Client: The target is a UspA domain-containing protein from a Clostridiales bacterium: MNKILIPIDQSEHSMKSFEYADQLYEKYQSEITVLNVQKKVYDGDKPADEILKRAEEYFNRREIPVVLRAEKTNDIAEKILEISEKDGFDLIIMTSHGMNAGKRLRLGSVTNKVVYHVKTPILVVK

The starting minibinder is: MVEEEIEFIWPPREGKDKPQRIRLYVEGGNPYLEPDSPDVDPDFIPRAIRLMRILFKLRRERR

This is the structural model for those sequences.
Amino acid sequence: MNKILIPIDQSEHSMKSFEYADQLYEKYQSEITVLNVQKKVYDGDKPADEILKRAEEYFNRREIPVVLRAEKTNDIAEKILEISEKDGFDLIIMTSHGMNAGKRLRLGSVTNKVVYHVKTPILVVK
Amino acid sequence: MVEEEIEFIWPPREGKDKPQRIRLYVEGGNPYLEPDSPDVDPDFIPRAIRLMRILFKLRRERR
Repeated sequence: MNKILIPIDQSEHSMKSFEYADQLYEKYQSEITVLNVQKKVYDGDKPADEILKRAEEYFNRREIPVVLRAEKTNDIAEKILEISEKDGFDLIIMTSHGMNAGKRLRLGSVTNKVVYHVKTPILVVK
Repeated sequence: MVEEEIEFIWPPREGKDKPQRIRLYVEGGNPYLEPDSPDVDPDFIPRAIRLMRILFKLRRERR
């Protein structure tokens, strides 16, 4: 697990993705990239730097190197897949916006699209 | 009551459409691993176990 991609959006404030990446960093000294992807034609979202700030604060407080990236696109899931493949990420960590302990975590629409097209292993977290 | 849960997902086996999924969770302080079908590639089971041991950190080895 050398290179980890963590897509995030403005709708969830869970620290679980960061906590798991922290634990993988302790074991493997992984390179961690936190990515925010927004649609080009929709201007109701917070600025990417505000969304990425919680990741910056989490990892800086723990002295873990992090790369912060922001992208705009017409298809969020497709951009996540493109980046994971072209930049050589070997793990993606995404949230489910999830469910209780039932059979499967319920996935948001972007996460679900990524899961069905991914060529890289994914951790889906709550 | 499930205390912690993740899903480890990777590409379909050759000739299949559906991603391969393993549910990893903690219940009653014990870790469990649950593939979504018997068709899961056996090479991914050791990877999922190793991942669970790193991420859940709650269990010591017995003996």

Where do they meet?

Consultant: The binder's first strand pairs with target strand I122 to V125, while its helix rests on target helix residues Y20, Q23, L24, K27 and Y28. Nearby lie target V115, Y116 and a loop carrying K103, R104 and L105. The structures are computed, not measured, and every verdict on binding is a prediction from them. Each trial edits the best design so far, the parent.

Client: Trial 1 makes E5->G, E7->S and I9->V. Binder E5 grazes target K126, E7 pairs with target V124, and I9 touches target V115 and I122. Is binding tighter or looser?

Consultant: Far looser, by prediction, with no reliable pose. Glycine and serine may destabilize the pairing strand, but no edit is isolated.

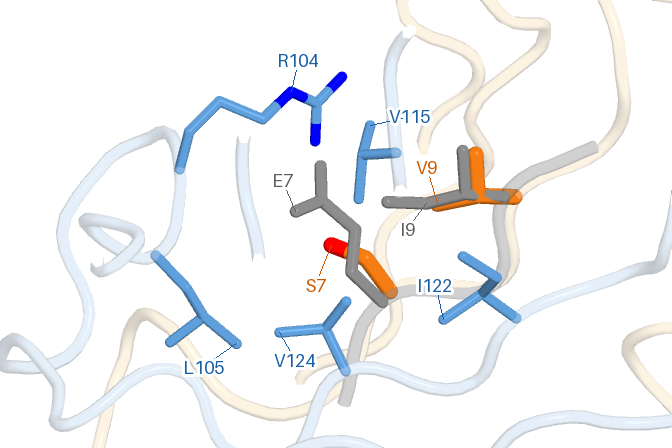
I9->V and E7->S are laid onto the parent's pose, with old side chains gray, new ones orange, and target residues, including V115, I122 and V124, blue. Only one of the repeated predictions is pictured each time, with dashes for its possible hydrogen bonds; some don't hold up in repeat predictions, and the text doesn't count them.

Client: Trial 2 makes E7->Q, R21->W and D36->L. Of these, only E7 holds the target, through its backbone. Does that help or harm?

Consultant: It helps predicted binding, and this becomes the parent. Binder Q7 hydrogen-bonds to the backbone of target K103 and L105, W21 lies against target R104 and L107, and L36 against target K103 and R104. Binder E34 gains a salt bridge to target K103. Together the edits probably work by gripping this loop, whose long side chains offer nonpolar surface as well as charge.

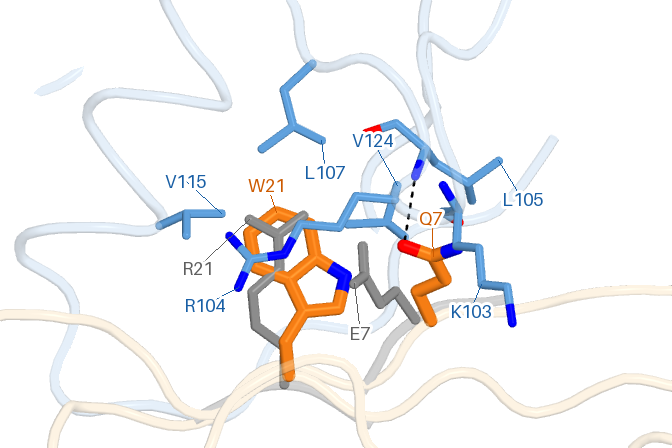
E7->Q and R21->W are shown with target K103, R104, L105 and L107.

Client: Trial 3 makes W21->Q and L36->D at those loop contacts, plus I54->L where the binder meets target K27 and Y28. How does it stack up?

Consultant: Behind the parent in predicted binding. Binder D36 forms a salt bridge with target R104, but Q21 only brushes that residue, and L54 loses target Y28. Reduced nonpolar contact is a plausible cause.

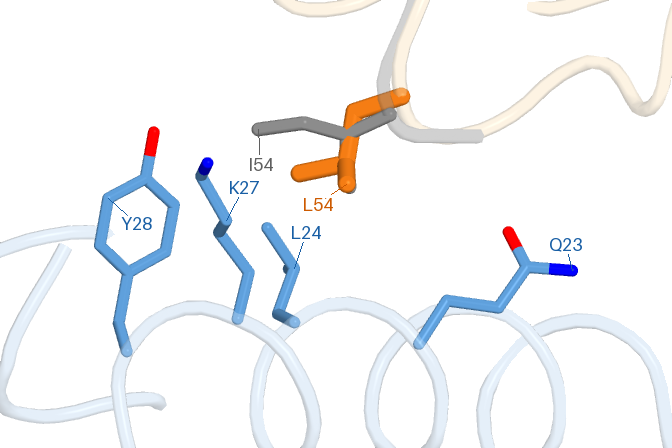
I54->L is shown with target Q23, L24, K27 and Y28.

Client: Trial 4 makes E5->L, P19->W and R62->K. Binder E5 has only glancing contacts, P19 touches target Y116, and R62 has no steady partner. Tighter or looser?

Consultant: Looser, as modelled. Binder L5 meets target L105 and pairs with target K126, while W19 covers target V115 through V118. These added contacts don't explain the decline.

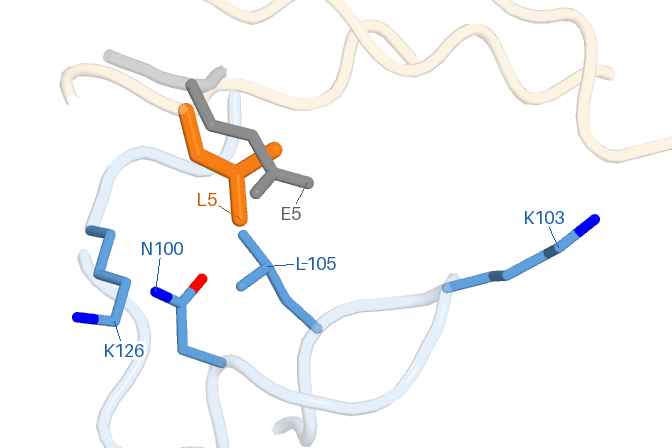
E5->L is shown with target K103, L105 and K126.

Client: Trial 5 makes Q7->D, F8->V and L36->R. Binder Q7 and L36 hold the target loop, and F8 touches target L91 and P121 through L123. Help or harm?

Consultant: Neither, really, by prediction, so the parent stays. Binder D7 keeps only its backbone pairing, V8 touches only target L123, and R36 lets go. New contacts along the strand, including binder E5 pairing with target K126, may compensate.

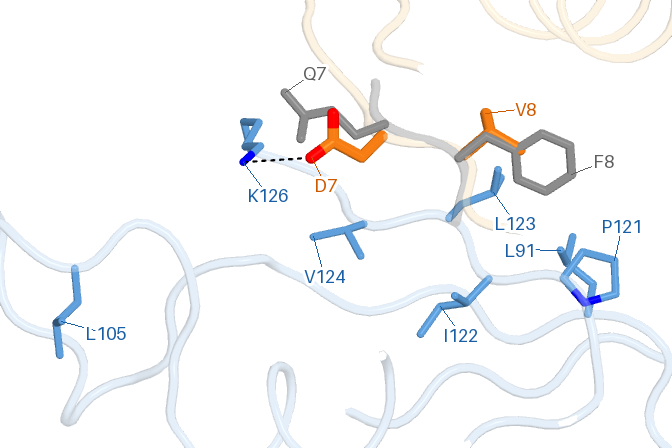
Q7->D and F8->V are shown with target L105, L123 and V124.

Client: Trial 6 makes F8->W, D17->E and P19->A. Binder F8 sits on the target strand, P19 on target Y116, and D17 has no steady partner. How does it compare?

Consultant: Roughly level in predicted binding. Binder W8 trades target L91 and I122 for M1, and A19 merely grazes target V115. Gains and losses may cancel.

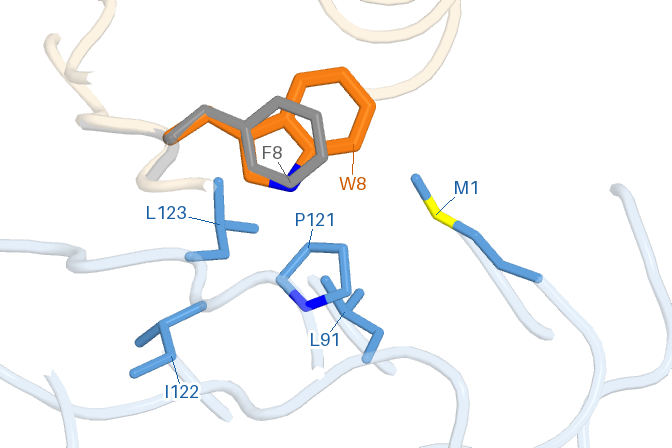
F8->W is shown with target M1, L91, P121 and L123.

Client: Trial 7 makes Q7->R, I9->L and R23->Q. Binder Q7 bonds to the target loop, I9 touches target V115, and R23 sits near the like-charged target K103. Tighter or looser?

Consultant: Far looser, by prediction. Binder R7 reaches target M99 but loses the bond to target L105, L9 touches target V115 and I122, and Q23 is unengaged. Binder W21, E34 and L36 also shed loop contacts, though similar losses are tolerated in trial 5. Leucine may suit the strand less well than isoleucine.

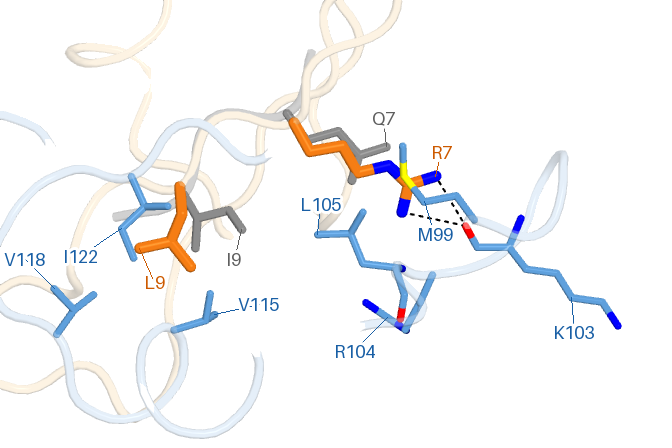
Q7->R and I9->L are shown with target M99, L105, V115 and I122.

Client: Trial 8 makes I6->D, F8->Y and L55->I. Binder I6 touches target Y20 and L123, F8 the target strand, and L55 target Y20 and L24. Help or harm?

Consultant: It greatly harms predicted binding, and no dependable pose emerges. Burying aspartate's charge in a nonpolar patch is the likeliest cause, though it isn't tested alone.

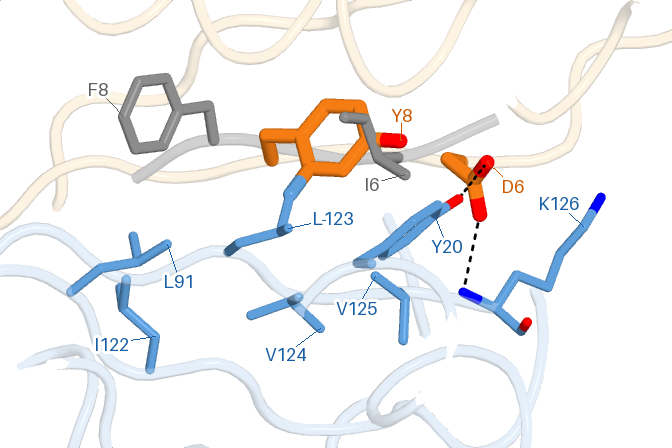
F8->Y and I6->D are shown with target Y20, L91 and L123.

Client: Trial 9 makes E5->L, R23->W and R50->Y. Binder E5 and R23 lie near target K103, and R50 grazes target Y28. Where does it stand?

Consultant: Far behind, as computed. Binder L5 meets target M99 and L105, W23 brushes target R104, and Y50 hydrogen-bonds to target K27. Binder Q7 and E34 lose some loop contact, but that hardly explains so large a drop.

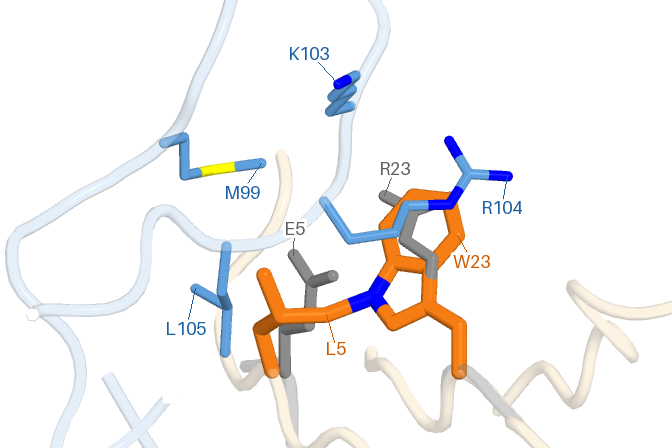
E5->L and R23->W are shown with target M99, R104 and L105.

Client: Trial 10 makes F8->Y, D17->F and S37->R. Binder F8 lies on the target strand, D17 is unengaged, and S37 skims target R104. Tighter or looser?

Consultant: Neither; it is predicted to bind about as well. Binder Y8 keeps only target L123, F17 finds no partner, and R37 brings positive charge near target R104. Position 8 seems tolerant, which points away from tyrosine as the cause in trial 8.

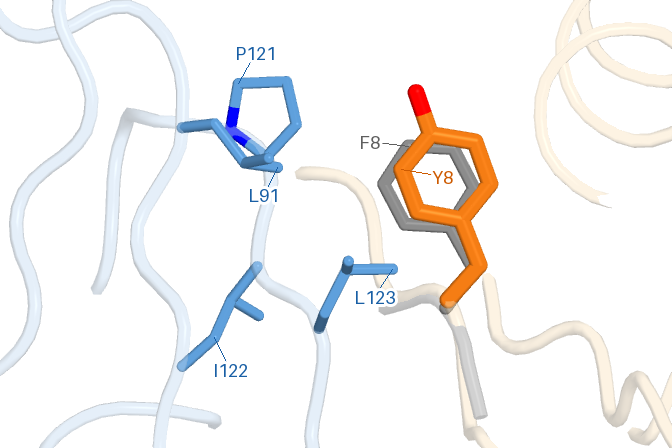
F8->Y is shown with target L91, P121, I122 and L123.

Client: Trial 11 combines F8->Y with P11->A and E34->L. Binder P11 touches target K119, and E34 has the salt bridge to target K103. Help or harm?

Consultant: Severe harm is predicted, with no trustworthy pose. Since tyrosine is tolerated in trial 10, suspicion falls on losing proline's rigidity, the salt bridge, or both.

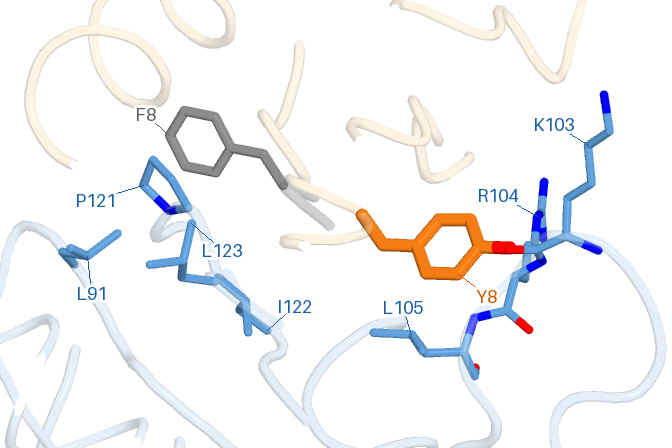
F8->Y is laid onto the parent's pose with target L91, P121 and L123.

Client: Trial 12 makes Q7->V, F8->H and R23->K. Binder Q7 holds the target loop, F8 the target strand, and R23 neighbours target K103. How does it stack up?

Consultant: Behind, in predicted binding. Binder V7 still touches target L105, H8 keeps only target L123, and K23 grazes target M99. Valine cannot make glutamine's side-chain hydrogen bonds, which may contribute, although trial 5 loses them and stays level.

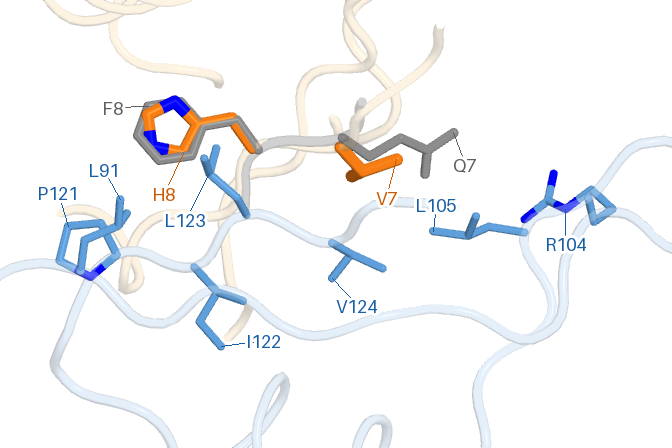
Q7->V and F8->H are shown with target L105, L123 and V124.

Client: Trial 13 makes I6->L, P19->W and L55->Y. Binder I6 touches target Y20 and L123, P19 target Y116, and L55 target Y20 and L24. Tighter or looser?

Consultant: Far looser, as modelled. Binder L6 keeps the same partners, W19 spreads out as before, and Y55 trades target L24 for Q23. Binder E4 loses its hydrogen bond to target Y20, so the new shapes may fit poorly around that ring.

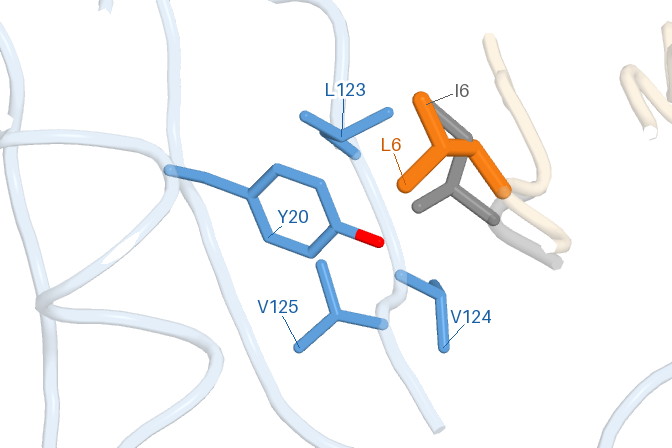
I6->L is shown with target Y20 and L123.

Client: Trial 14 makes I6->V, K18->E and P31->A. Only I6 has steady partners, target Y20 and L123. Help or harm?

Consultant: It helps predicted binding and becomes the parent. Binder V6 keeps those partners, E18 forms a salt bridge with target R104, and A31 stays unengaged. Binder L55 now reaches target L123 too. The charge pairing, a closer fit around the smaller valine, or both may be responsible.

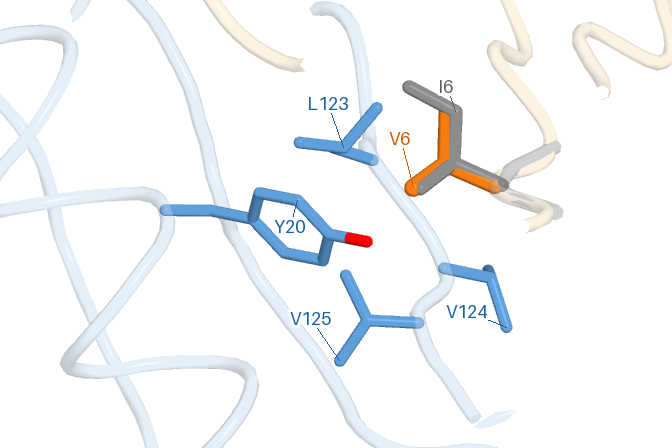
I6->V is shown with target Y20 and L123.

Client: Trial 15 makes P11->Y, W21->D and L36->Y. Binder P11 touches target K119, W21 target R104, L107 and V115, and L36 target K103 and R104. How does it compare?

Consultant: Far behind, by prediction, and its pose is uncertain. Losing tryptophan's broad surface or proline's constraint could each matter, as earlier trials replacing either also fall behind.

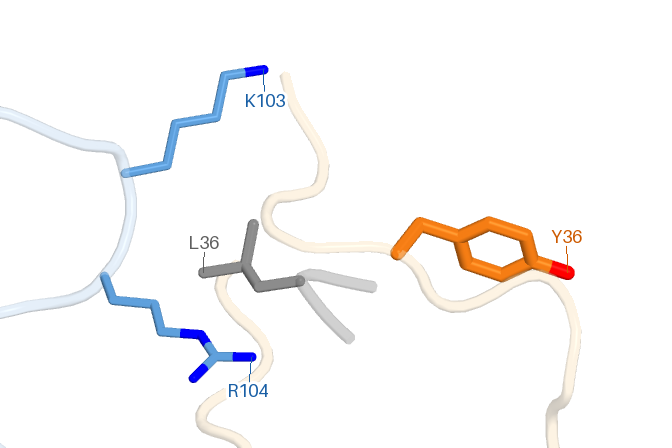
L36->Y is laid onto the parent's pose with target K103 and R104.

Client: Trial 16 makes W10->A, P46->R and R47->Q. Binder W10 rests on target P121, R47 grazes it, and P46 is unengaged. Tighter or looser?

Consultant: Tighter, as predicted by the model, making this the parent. Binder A10 only skims target P121 and R46 has no steady partner, but binder Q47, F8 and L51 all gain target M1. Removing bulk may let the target's N-terminus settle against the binder.

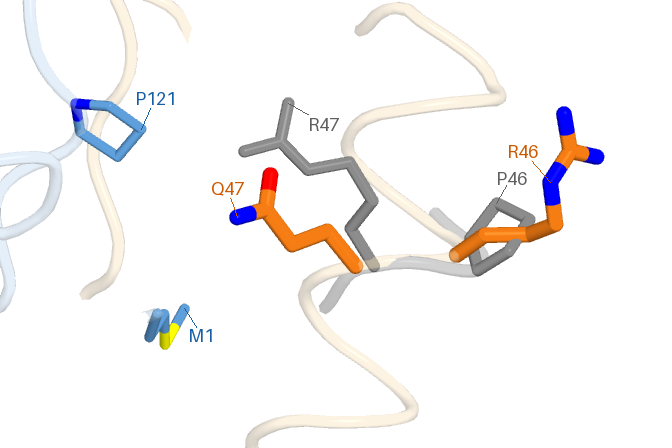
R47->Q and P46->R are shown with target M1 and P121.

Client: Trial 17 makes E4->D, Q7->R and Q47->N. Binder E4 bonds to target K16 and Y20, Q7 to the target loop, and Q47 touches target M1. Help or harm?

Consultant: It harms predicted binding. Binder D4 keeps its polar bonds but no longer rests against target Y20, R7 loses the loop hydrogen bonds, and N47 misses target M1. The shorter side chains may lack reach, and arginine probably suits the positive loop poorly.

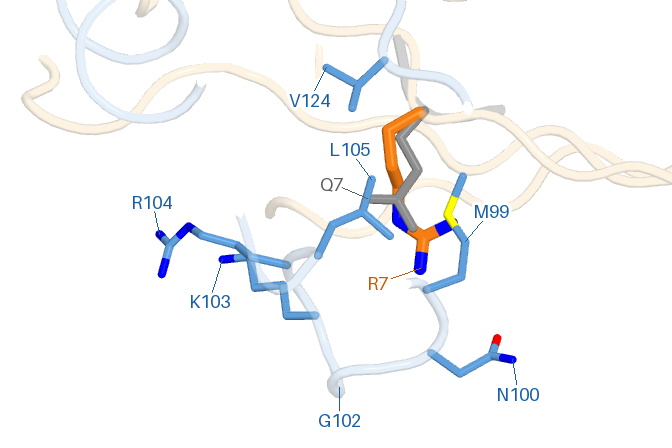
Q7->R is shown with target K103, R104, L105 and V124.

Client: Trial 18 makes R50->E, I54->V and R59->E. Binder R50 grazes target Y28, I54 touches target Q23, L24, K27 and Y28, and R59 is unengaged. Where does it stand?

Consultant: Roughly level in predicted binding, so the parent stays. Binder E50 hydrogen-bonds to target Y28 while V54 loses target Q23, perhaps an even exchange.

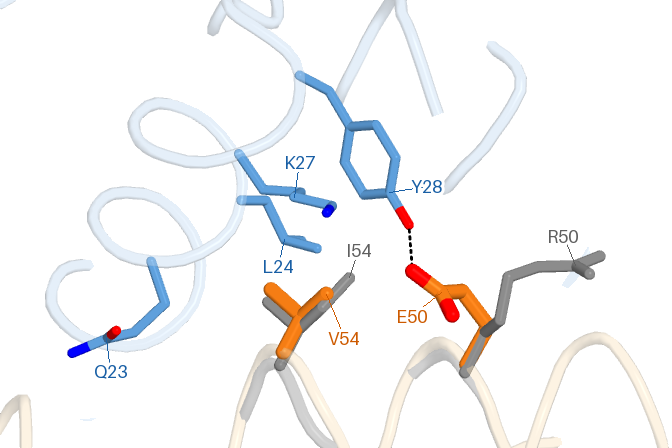
I54->V and R50->E are shown with target Q23, L24, K27 and Y28.

Client: Which design is best overall?

Consultant: The one from trial 16, predicted to bind far better than the start, with a confidently modelled interface. It carries the edits of trials 2, 14 and 16: MVEEEVQFIAPPREGKDEPQWIRLYVEGGNAYLEPLSPDVDPDFIRQAIRLMRILFKLRRERR

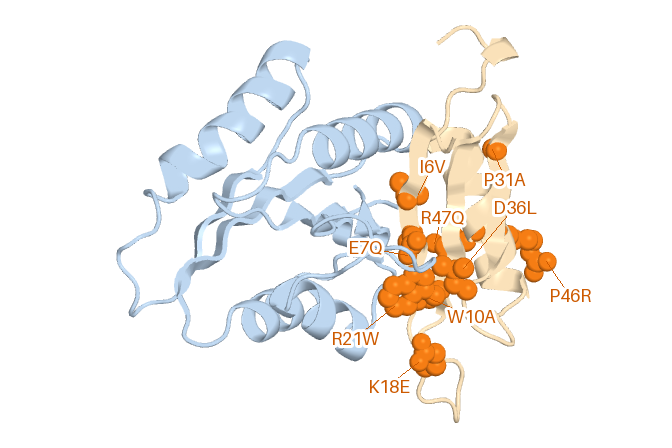
The final complex shows the target in pale blue and the binder in pale orange, with side chains changed from the start as orange spheres.

Client: What does this target want from a binder?

Consultant: The predictions favor a strand whose positions 7 and 9 pair with target V124 and I122. They favor branched nonpolar side chains at binder V6, I9, I54 and L55, covering target Y20, L24, V115 and L123, with binder E4 reaching target K16 and Y20.

At the target's K103 to L107 loop, they favor a neutral hydrogen-bonding binder Q7, a broad aromatic W21, a nonpolar L36, and acidic E18 and E34. Near target M1, they favor a small binder residue 10 together with Q47. Binder position 8 accepts several side chains.

They disfavor charge at binder position 6, arginine at 7, leucine at 5, tryptophan at 19, and replacing I9, P11, W21, R23 or L55. Because the edits come in groups, each preference is an inference, and extra contacts alone do not ensure better predicted binding.